Fitting a nanobody to a SWIM-type domain protein

The surface our binder covers is mostly helical, a patch of hydrophobic side chains bordered by lysines and glutamates. It belongs to the target, a SWIM-type domain-containing protein from Ignisphaera aggregans, and the binder is a nanobody. All structures and binding outcomes here are computed rather than measured.

Target sequence: MEYLCREQILQKFTGYDKIEEALNSKRFIVIKCREFKFYVFKGLKRDYIVAPCRFCTCDDFVINYLSRKRENPCYHVVGFKIAEKVNKVVELEVDSKILAKIVEEIVYEGFSSTLRKLLKVHQP

Starting nanobody: QVQLQESGGGLVQAGDSLRLSCAASGRTSSIFEMGWFRQAPGKEREFVAGIIVSFGYPHYADFVKGRFTISRDNVKNTVYLQMNSLKPEDTAVYYCAADGLDSFGNSEDYYDYWGQGTQVTVSS

Backbone model:
């Protein structure tokens, strides 16, 4: 996948207000399982699997960026780079069984209730 | 390709304020973040504060505790560190640093460009 956090894209990018809201609402999640890092953007009603600066499973990325050739990617791919830089990524450590359940929920239901339960326990 | 020039250091008394400036020149469009590190004698260089150039989002090391504020002037390609309520423990060489688009994290290992440093000395 092409690296999307390039100079030309970032100079014209207009999603920073959305990124700021997402940072303040702690929507950028990394789930660690052994040596794997799995990145999830936590939406209000839908969750997205993200490879930072590479791709996102959201409709804005798939339809508007990939299919319709919009110049800029969704704000989720750019937002994760910013979130990691400013130390506002929420980290969870889980075993493989729980990771598989979260992935299954996101893929089949668009939303992980397991992720939300973990975030309530992890975030005081 | 990017040059950083600090100014504003000096000798002050505890409780005083100083404002550091860092002017960037050269290929400034490649800069993702500008910020400040400091190094006291015999200690490792440590992160102080940074600002994401594209939308002015600041972040700070924990020891700052609201005493320092980072800001930027987009027209001049300059960032400022306003340091208030200075303590003798703040005595250090302060370095401006810039992080490129391919870098990740806030460790000094991820910053591509460095200024020469400006001495800040805070006496009792």
């Amino acid at each position: 996948m092409e690296y999307l956090c390039r100079e030309q894209i970032l100079q014209k990018f207009t999603g920073y207000d959305k990124i700021e809201e997402a940072l303040n609402s702690k929507r950028f999640i990394v789930i660690k399982c052994r040596e794997f890092k799995f990145y999830v953007f936590k939406g209000l009603k839908r969750d997205y699997i993200v490879a930072p600066c590479r791709f996102c499973t959201c409709d804005d990325f798939v339809i508007n960026y990939l299919s319709r050739k919009r110049e800029n990617p969704c704000y989720h791919v750019v937002g994760f780079k910013i979130a990691e830089k400013v130390n506002k990524v929420v980290e969870l450590e889980v075993d493989s069984k729980i990771l598989a359940k979260i992935v299954e929920e996101i893929v089949y239901e668009g939303f992980s209730s397991t992720l939300r339960k973990l975030l309530k326990v992890h975030q005081p | 390709q990017v040059q950083l020039q600090e100014s504003g250091g000096g000798l002050v008394q505890a409780g005083d304020s100083l404002r550091l400036s860092c002017a960037a020149s050269g290929r400034t469009s490649s800069i993702f973040e500008m910020g400040w590190f400091r190094q006291a004698p015999g200690k490792e260089r440590e992160f102080v504060a940074g600002i994401i150039v594209s939308f002015g989002y600041p972040h700070y090391a924990d020891f700052v505790k609201g005493r320092f504020t980072i800001s930027r002037d987009n027209v001049k390609n300059t960032v400022y560190l306003q340091m208030n309520s200075l303590k003798p423990e703040d005595t250090a060489v302060y370095y401006c640093a810039a992080d490129g688009l391919d870098s990740f994290g806030n460790s000094e290992d991820y910053y591509d460009y460095w200024g020469q440093g400006t001495q800040v000395t805070v006496s009792s």

Numbering runs sequentially along each chain, with no antibody scheme. The binder's CDR1 loop touches target E7, L10 and the helix carrying K81, I82 and K85. CDR2 covers target Y16, L23 and V86, while CDR3 meets both lysines. Every substitution is in the binder, and each variant is built on and compared with the best design so far, the reference.

Could F32->L/N106->L give the binder a tighter hold? No, the predicted hold is looser. F32 in CDR1 rests against target L10, K81, I82 and K85, whereas N106 in CDR3 only grazes that last lysine. The variant cannot be placed reliably. Leucine may be too small to replace the ring, though the two substitutions cannot be judged separately.

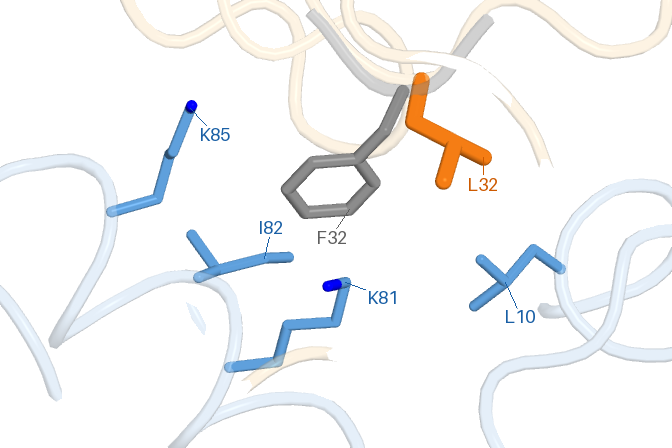
F32->L laid onto the earlier pose near target L10, K81, I82 and K85, with the old side chain gray, the new one orange and target residues blue. In every panel, a dashed line is a polar contact in that particular model; the description keeps to bonds found in a majority of the models.

Assuming L101->A/E108->Q were built, would it beat the reference? Most likely, by the prediction, and both CDR3 substitutions carry forward. Alanine keeps the backbone hydrogen bond to target K81 but gives up leucine's contacts with target Y3, R6, E7 and L10, while binder S29 gains a backbone bond to target Q11. Position 108 has no lasting contact before or after. Less bulk may help the loops settle, but removing the charge could matter too.

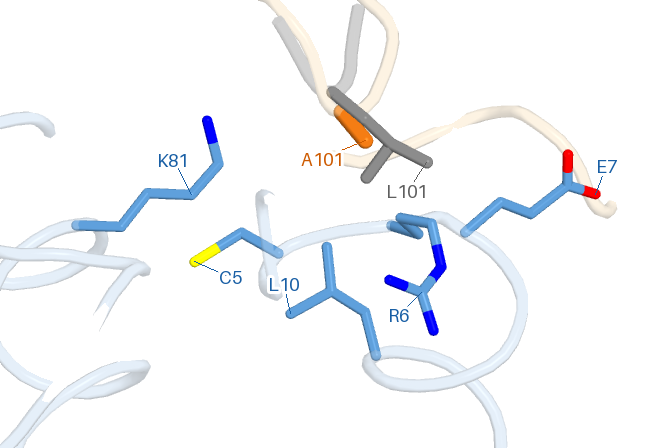
L101->A beside target C5, R6, E7, L10 and K81.

Should we expect S54->E/Y57->L to boost binding? No, expect a decline. In the reference's CDR2, S54 hydrogen-bonds to target Y16, and Y57 lies against target L23 and V86. The variant's placement is uncertain, so we can only suspect the lost ring, the added charge, or both.

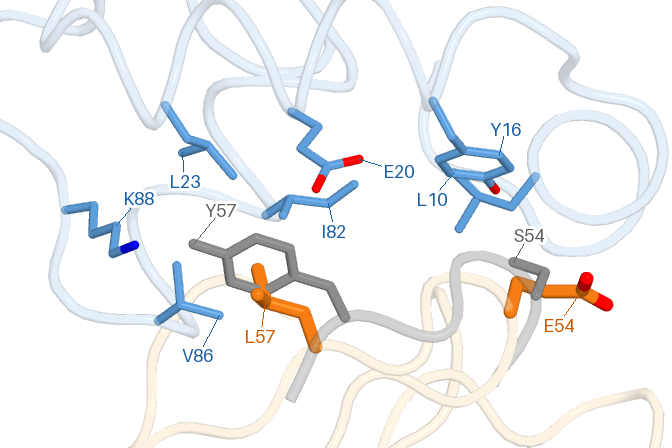
S54->E/Y57->L with target Y16, E20, L23 and V86.

Does D99->L/D102->I do anything to binding at all? Yes, it weakens predicted binding greatly. D99 in CDR3 forms a salt bridge with target K85, while D102 just brushes target Y3 and K81. No dependable pose emerges. Leucine cannot pair with a lysine's charge, which is a plausible cause, although the isoleucine may share the blame.

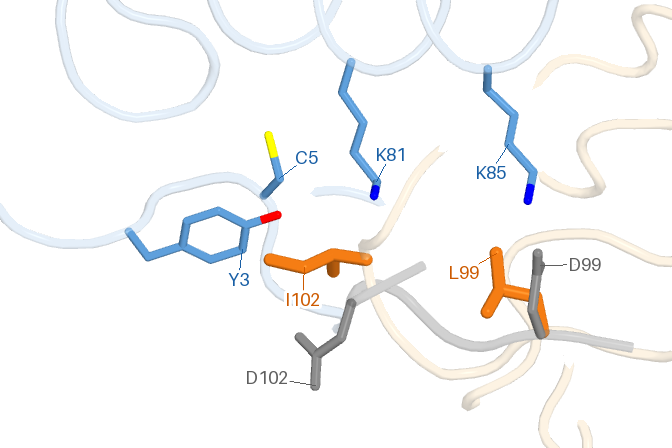
D99->L/D102->I laid onto the earlier pose, with target Y3, C5, K81 and K85.

Is S103->D something we would regret ordering? No, it improves predicted binding and joins the reference. This CDR3 position keeps its backbone hydrogen bond to target K81. Next door, binder F104 gains packing against target Y39 and F80, and binder G105 moves its backbone bond from target K85 to E84. The aspartate seems to work indirectly, by reseating the loop.

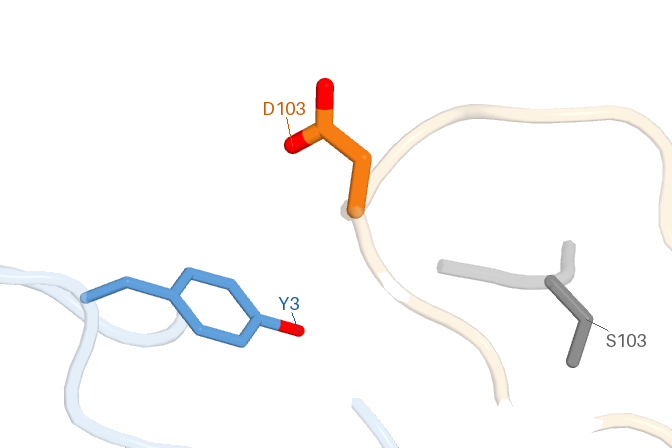
S103->D near target Y3, with the old binder laid onto the new pose.

Where does E33->D land relative to the reference? Above it in predicted binding, so it is kept. The shorter CDR1 side chain still leans on target K85 but loses its salt bridge there, and binder F104 picks up target C53. These contacts do not readily explain the gain.

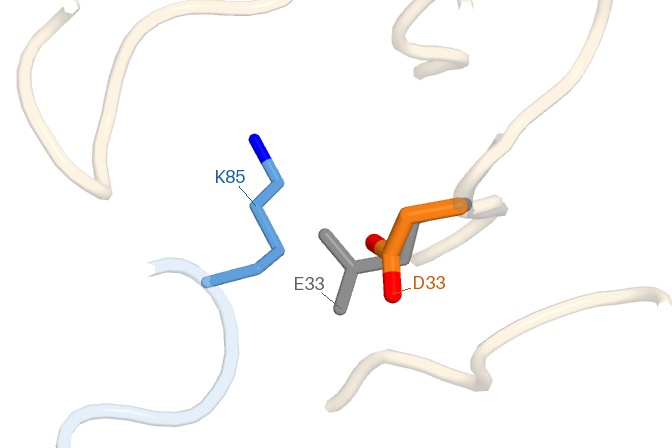
E33->D beside target K85.

Could F55->L/Y57->Q tighten the hold? No, the modelled hold is far looser. In CDR2, F55 covers target Y16, E20 and I82, while Y57 now lies on target E20, L23 and V86 and hydrogen-bonds to K88. The variant finds no convincing position. Losing both rings probably removes much of the broad surface that fits these helices.

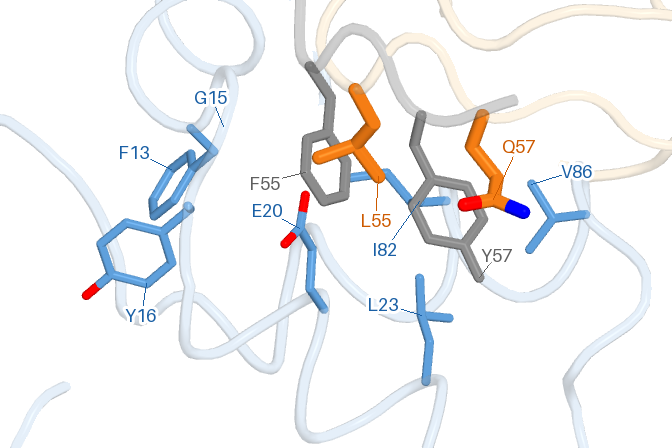
F55->L/Y57->Q with target Y16, E20, L23, I82 and V86.

If we built S54->N, would it beat the reference? Probably not; they are predicted to be about even, and serine stays. Asparagine still touches target Y16, without the hydrogen bond. Binder F55 gains target I19 and binder S107 gains a backbone bond to target K85, but binder F104 leaves target Y39, P52 and C53. The gains and losses may cancel.

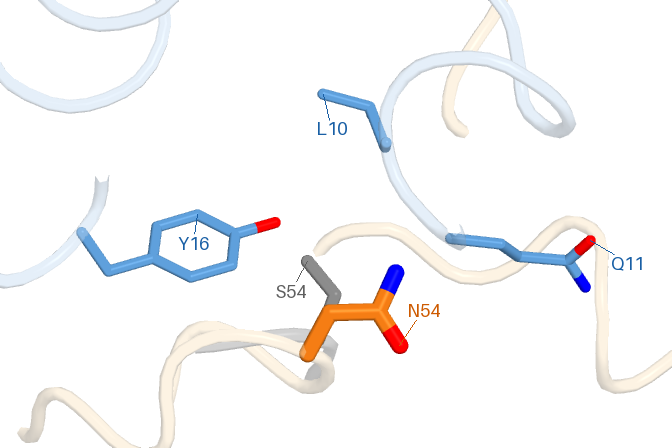
S54->N beside target L10, Q11 and Y16.

Should we expect a boost from S30->H/I52->W? No, expect a steep decline. S30 in CDR1 hardly reaches target E7, but I52 in CDR2 nestles against target I82, K85 and V86. Tryptophan may be too bulky for that spot, though without a trustworthy pose we cannot clear the histidine.

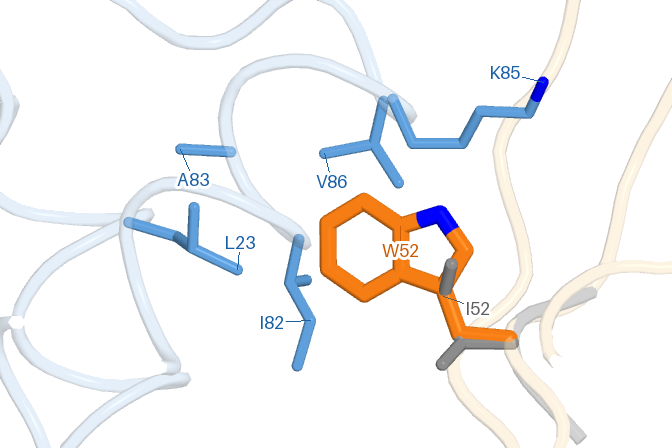
I52->W laid onto the earlier pose, with target L23, I82, K85 and V86.

Does Y57->W change binding at all? Yes, the computed binding is much weaker. Tryptophan lies against target I19 and I82, abandoning tyrosine's contacts with target E20, L23, V86 and K88. Binder D33 gains a salt bridge to target K85 and binder F55 reaches target F13 and T14, but binder R27 and S29 lose their polar links to the target's E7 and Q11 region. The larger ring appears to shift the whole interface.

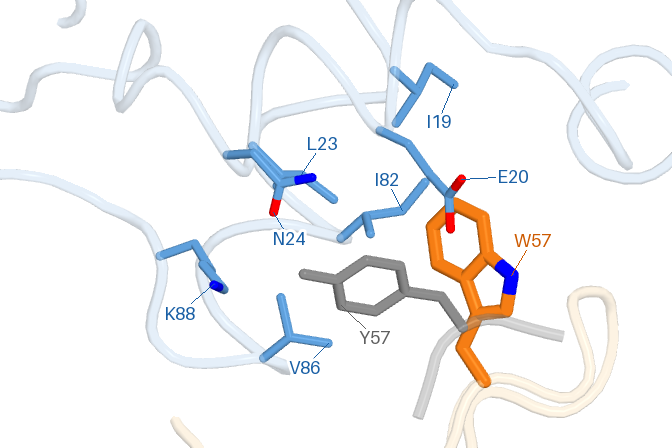
Y57->W among target I19, E20, L23, I82, V86 and K88.

Would we regret ordering S30->G/D102->S? Probably, as predicted binding gets far worse. Position 30 still only skims target E7. Binder S102 and F104 gain backbone hydrogen bonds to target Y3, yet binder I52 loses target I82 and binder S54 loses its bond to target Y16. New bonds at one edge may be poor payment for a disturbed CDR2.

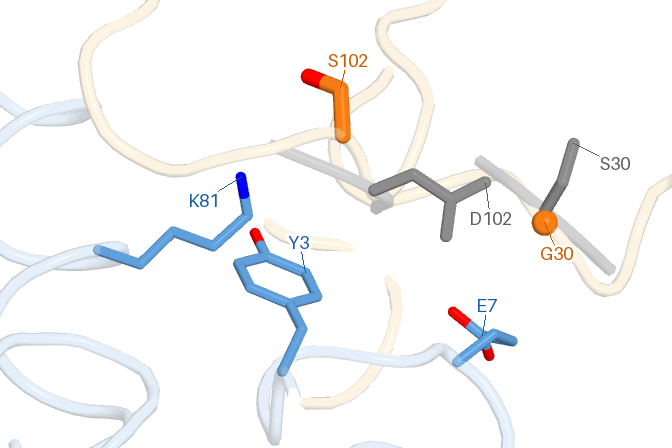
S30->G/D102->S with target Y3, E7 and K81.

Where does Y111->R stand against the reference? Below it in predicted binding. This CDR3 tyrosine rests against target K85, and arginine puts a positive charge beside that positive lysine. Despite new hydrogen bonds elsewhere, binder I52 loses contact with target I82 and K85. Repulsion is a reasonable explanation.

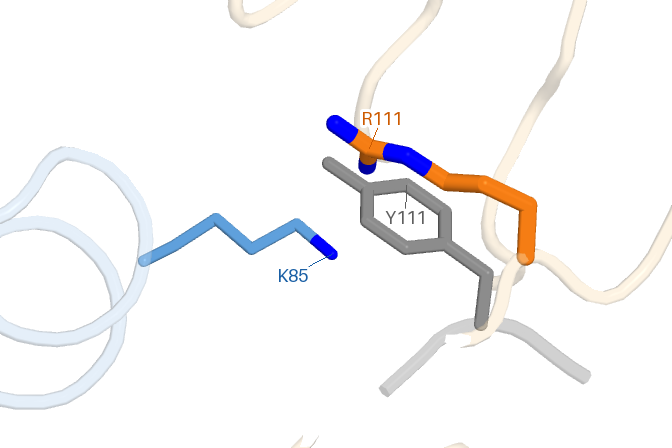
Y111->R beside target K85.

Could S30->T give a tighter hold? No, it is predicted to loosen. Threonine, like serine, scarcely meets target E7, but binder R27 loses its salt bridge to that glutamate. Binder F104 also leaves target C53, and binder Q108 loses a backbone bond to target K85. Perhaps the branched side chain alters the shape of CDR1.

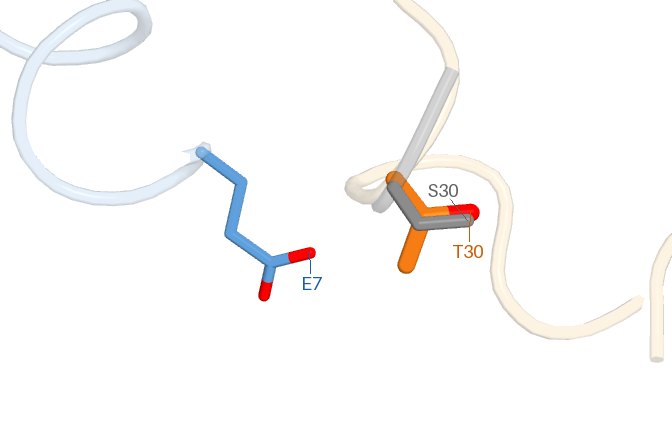
S30->T beside target E7.

Assuming R27->L/Y111->F were built, would it outdo the reference? The prediction says yes, and both substitutions carry forward. In CDR1, leucine gives up the salt bridge to target E7 and finds no stable partner. Phenylalanine preserves the packing against target K85, and a backbone bond to that lysine passes from binder Q108 to S107. The salt bridge and the tyrosine hydroxyl look dispensable here, but neither substitution can claim the gain alone.

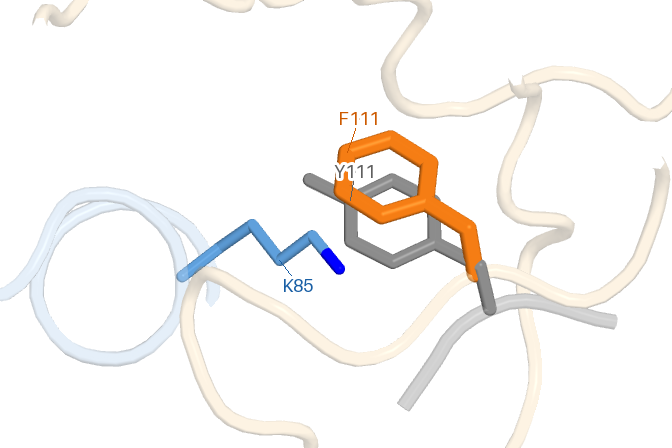
Y111->F beside target K85.

Should we expect A101->G to boost binding? No, expect a large drop. Alanine now makes only glancing contact with target C5, E7 and K81, while glycine forms backbone hydrogen bonds to target Y3 and K81. Contacts around target K85 are reshuffled, and binder S29 and Q108 lose target Q11 and N87, respectively. Glycine's flexibility may let CDR3 slip out of a useful shape.

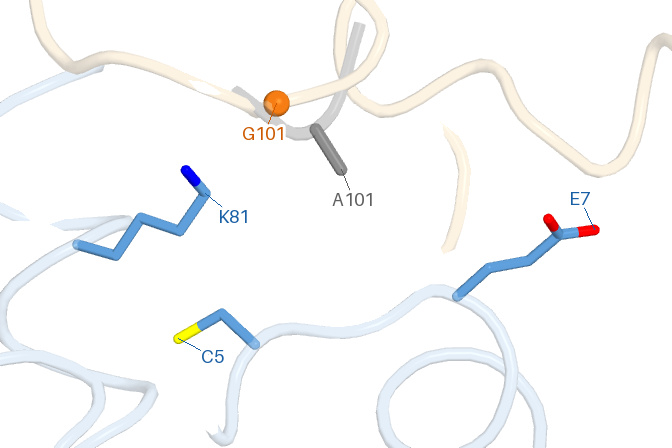
A101->G with target C5, E7 and K81.

Does S107->W/Y110->W do anything to binding? Yes, it sharply weakens the modelled binding. Both CDR3 positions keep their backbone hydrogen bonds to target K85, and the rings add no contact, while binder Q108 comes away from target N87. So small a change in contacts does not account for so large a fall.

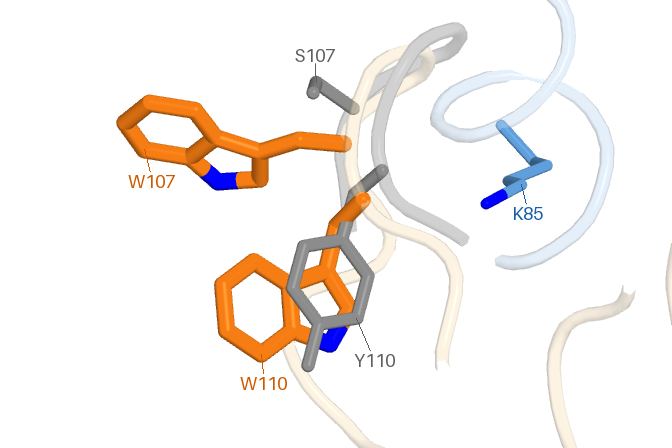
S107->W/Y110->W around target K85.

Is I52->M/A101->W an order we would regret? Probably, because predicted binding is far worse. The variant has no reliable pose. Methionine replaces a compact, branched contact with target I82, K85 and V86, and tryptophan brings great bulk where alanine sits lightly by target C5, E7 and K81. Either could spoil the fit.

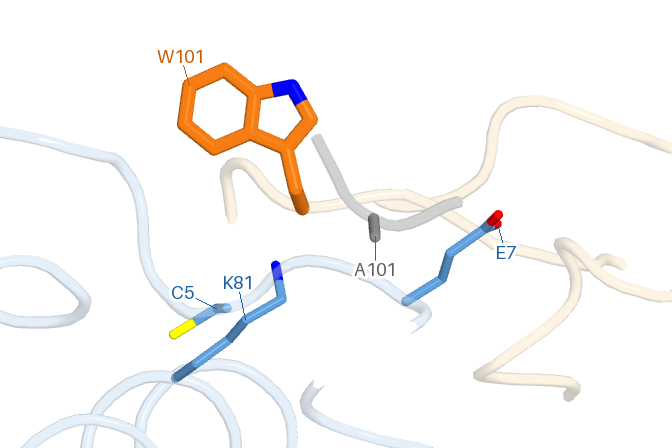
A101->W laid onto the earlier pose, with target C5, E7 and K81.

The best design overall carries R27->L/E33->D/L101->A/S103->D/E108->Q/Y111->F. It is predicted to bind far better than the starting nanobody, and its interface is modelled with confidence.

Final nanobody: QVQLQESGGGLVQAGDSLRLSCAASGLTSSIFDMGWFRQAPGKEREFVAGIIVSFGYPHYADFVKGRFTISRDNVKNTVYLQMNSLKPEDTAVYYCAADGADDFGNSQDYFDYWGQGTQVTVSS

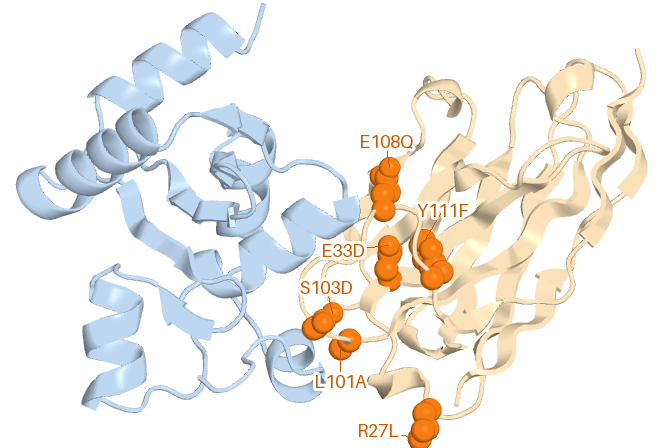
The final complex, with the target pale blue, the binder pale orange and side chains that differ from the start as orange spheres.

So what does this target want from a binder? The predictions favor a closely fitted hydrophobic cover over target L10, Y16, L23, I82 and V86, supplied by binder F32, I52, F55 and Y57, with binder F104 reaching target Y39 and F80. Tyrosine clearly beats tryptophan at 57, while the case for 32, 52 and 55 rests on contacts and paired substitutions. Target K85 is the hub. Around it, the favored binder offers aspartates at 33 and 99, an aromatic ring at 111 and backbone hydrogen bonds from 107 and 110.

Elsewhere in the binder, the predictions favor serine at 30, alanine at 101 and aspartate at 103, and accept serine or asparagine at 54. They argue against positive charge beside target K85, glycine at binder 101, stripping the CDR2 rings, and crowding these loops with tryptophan. They also caution against prizing every salt bridge, since some disappear as predicted binding improves.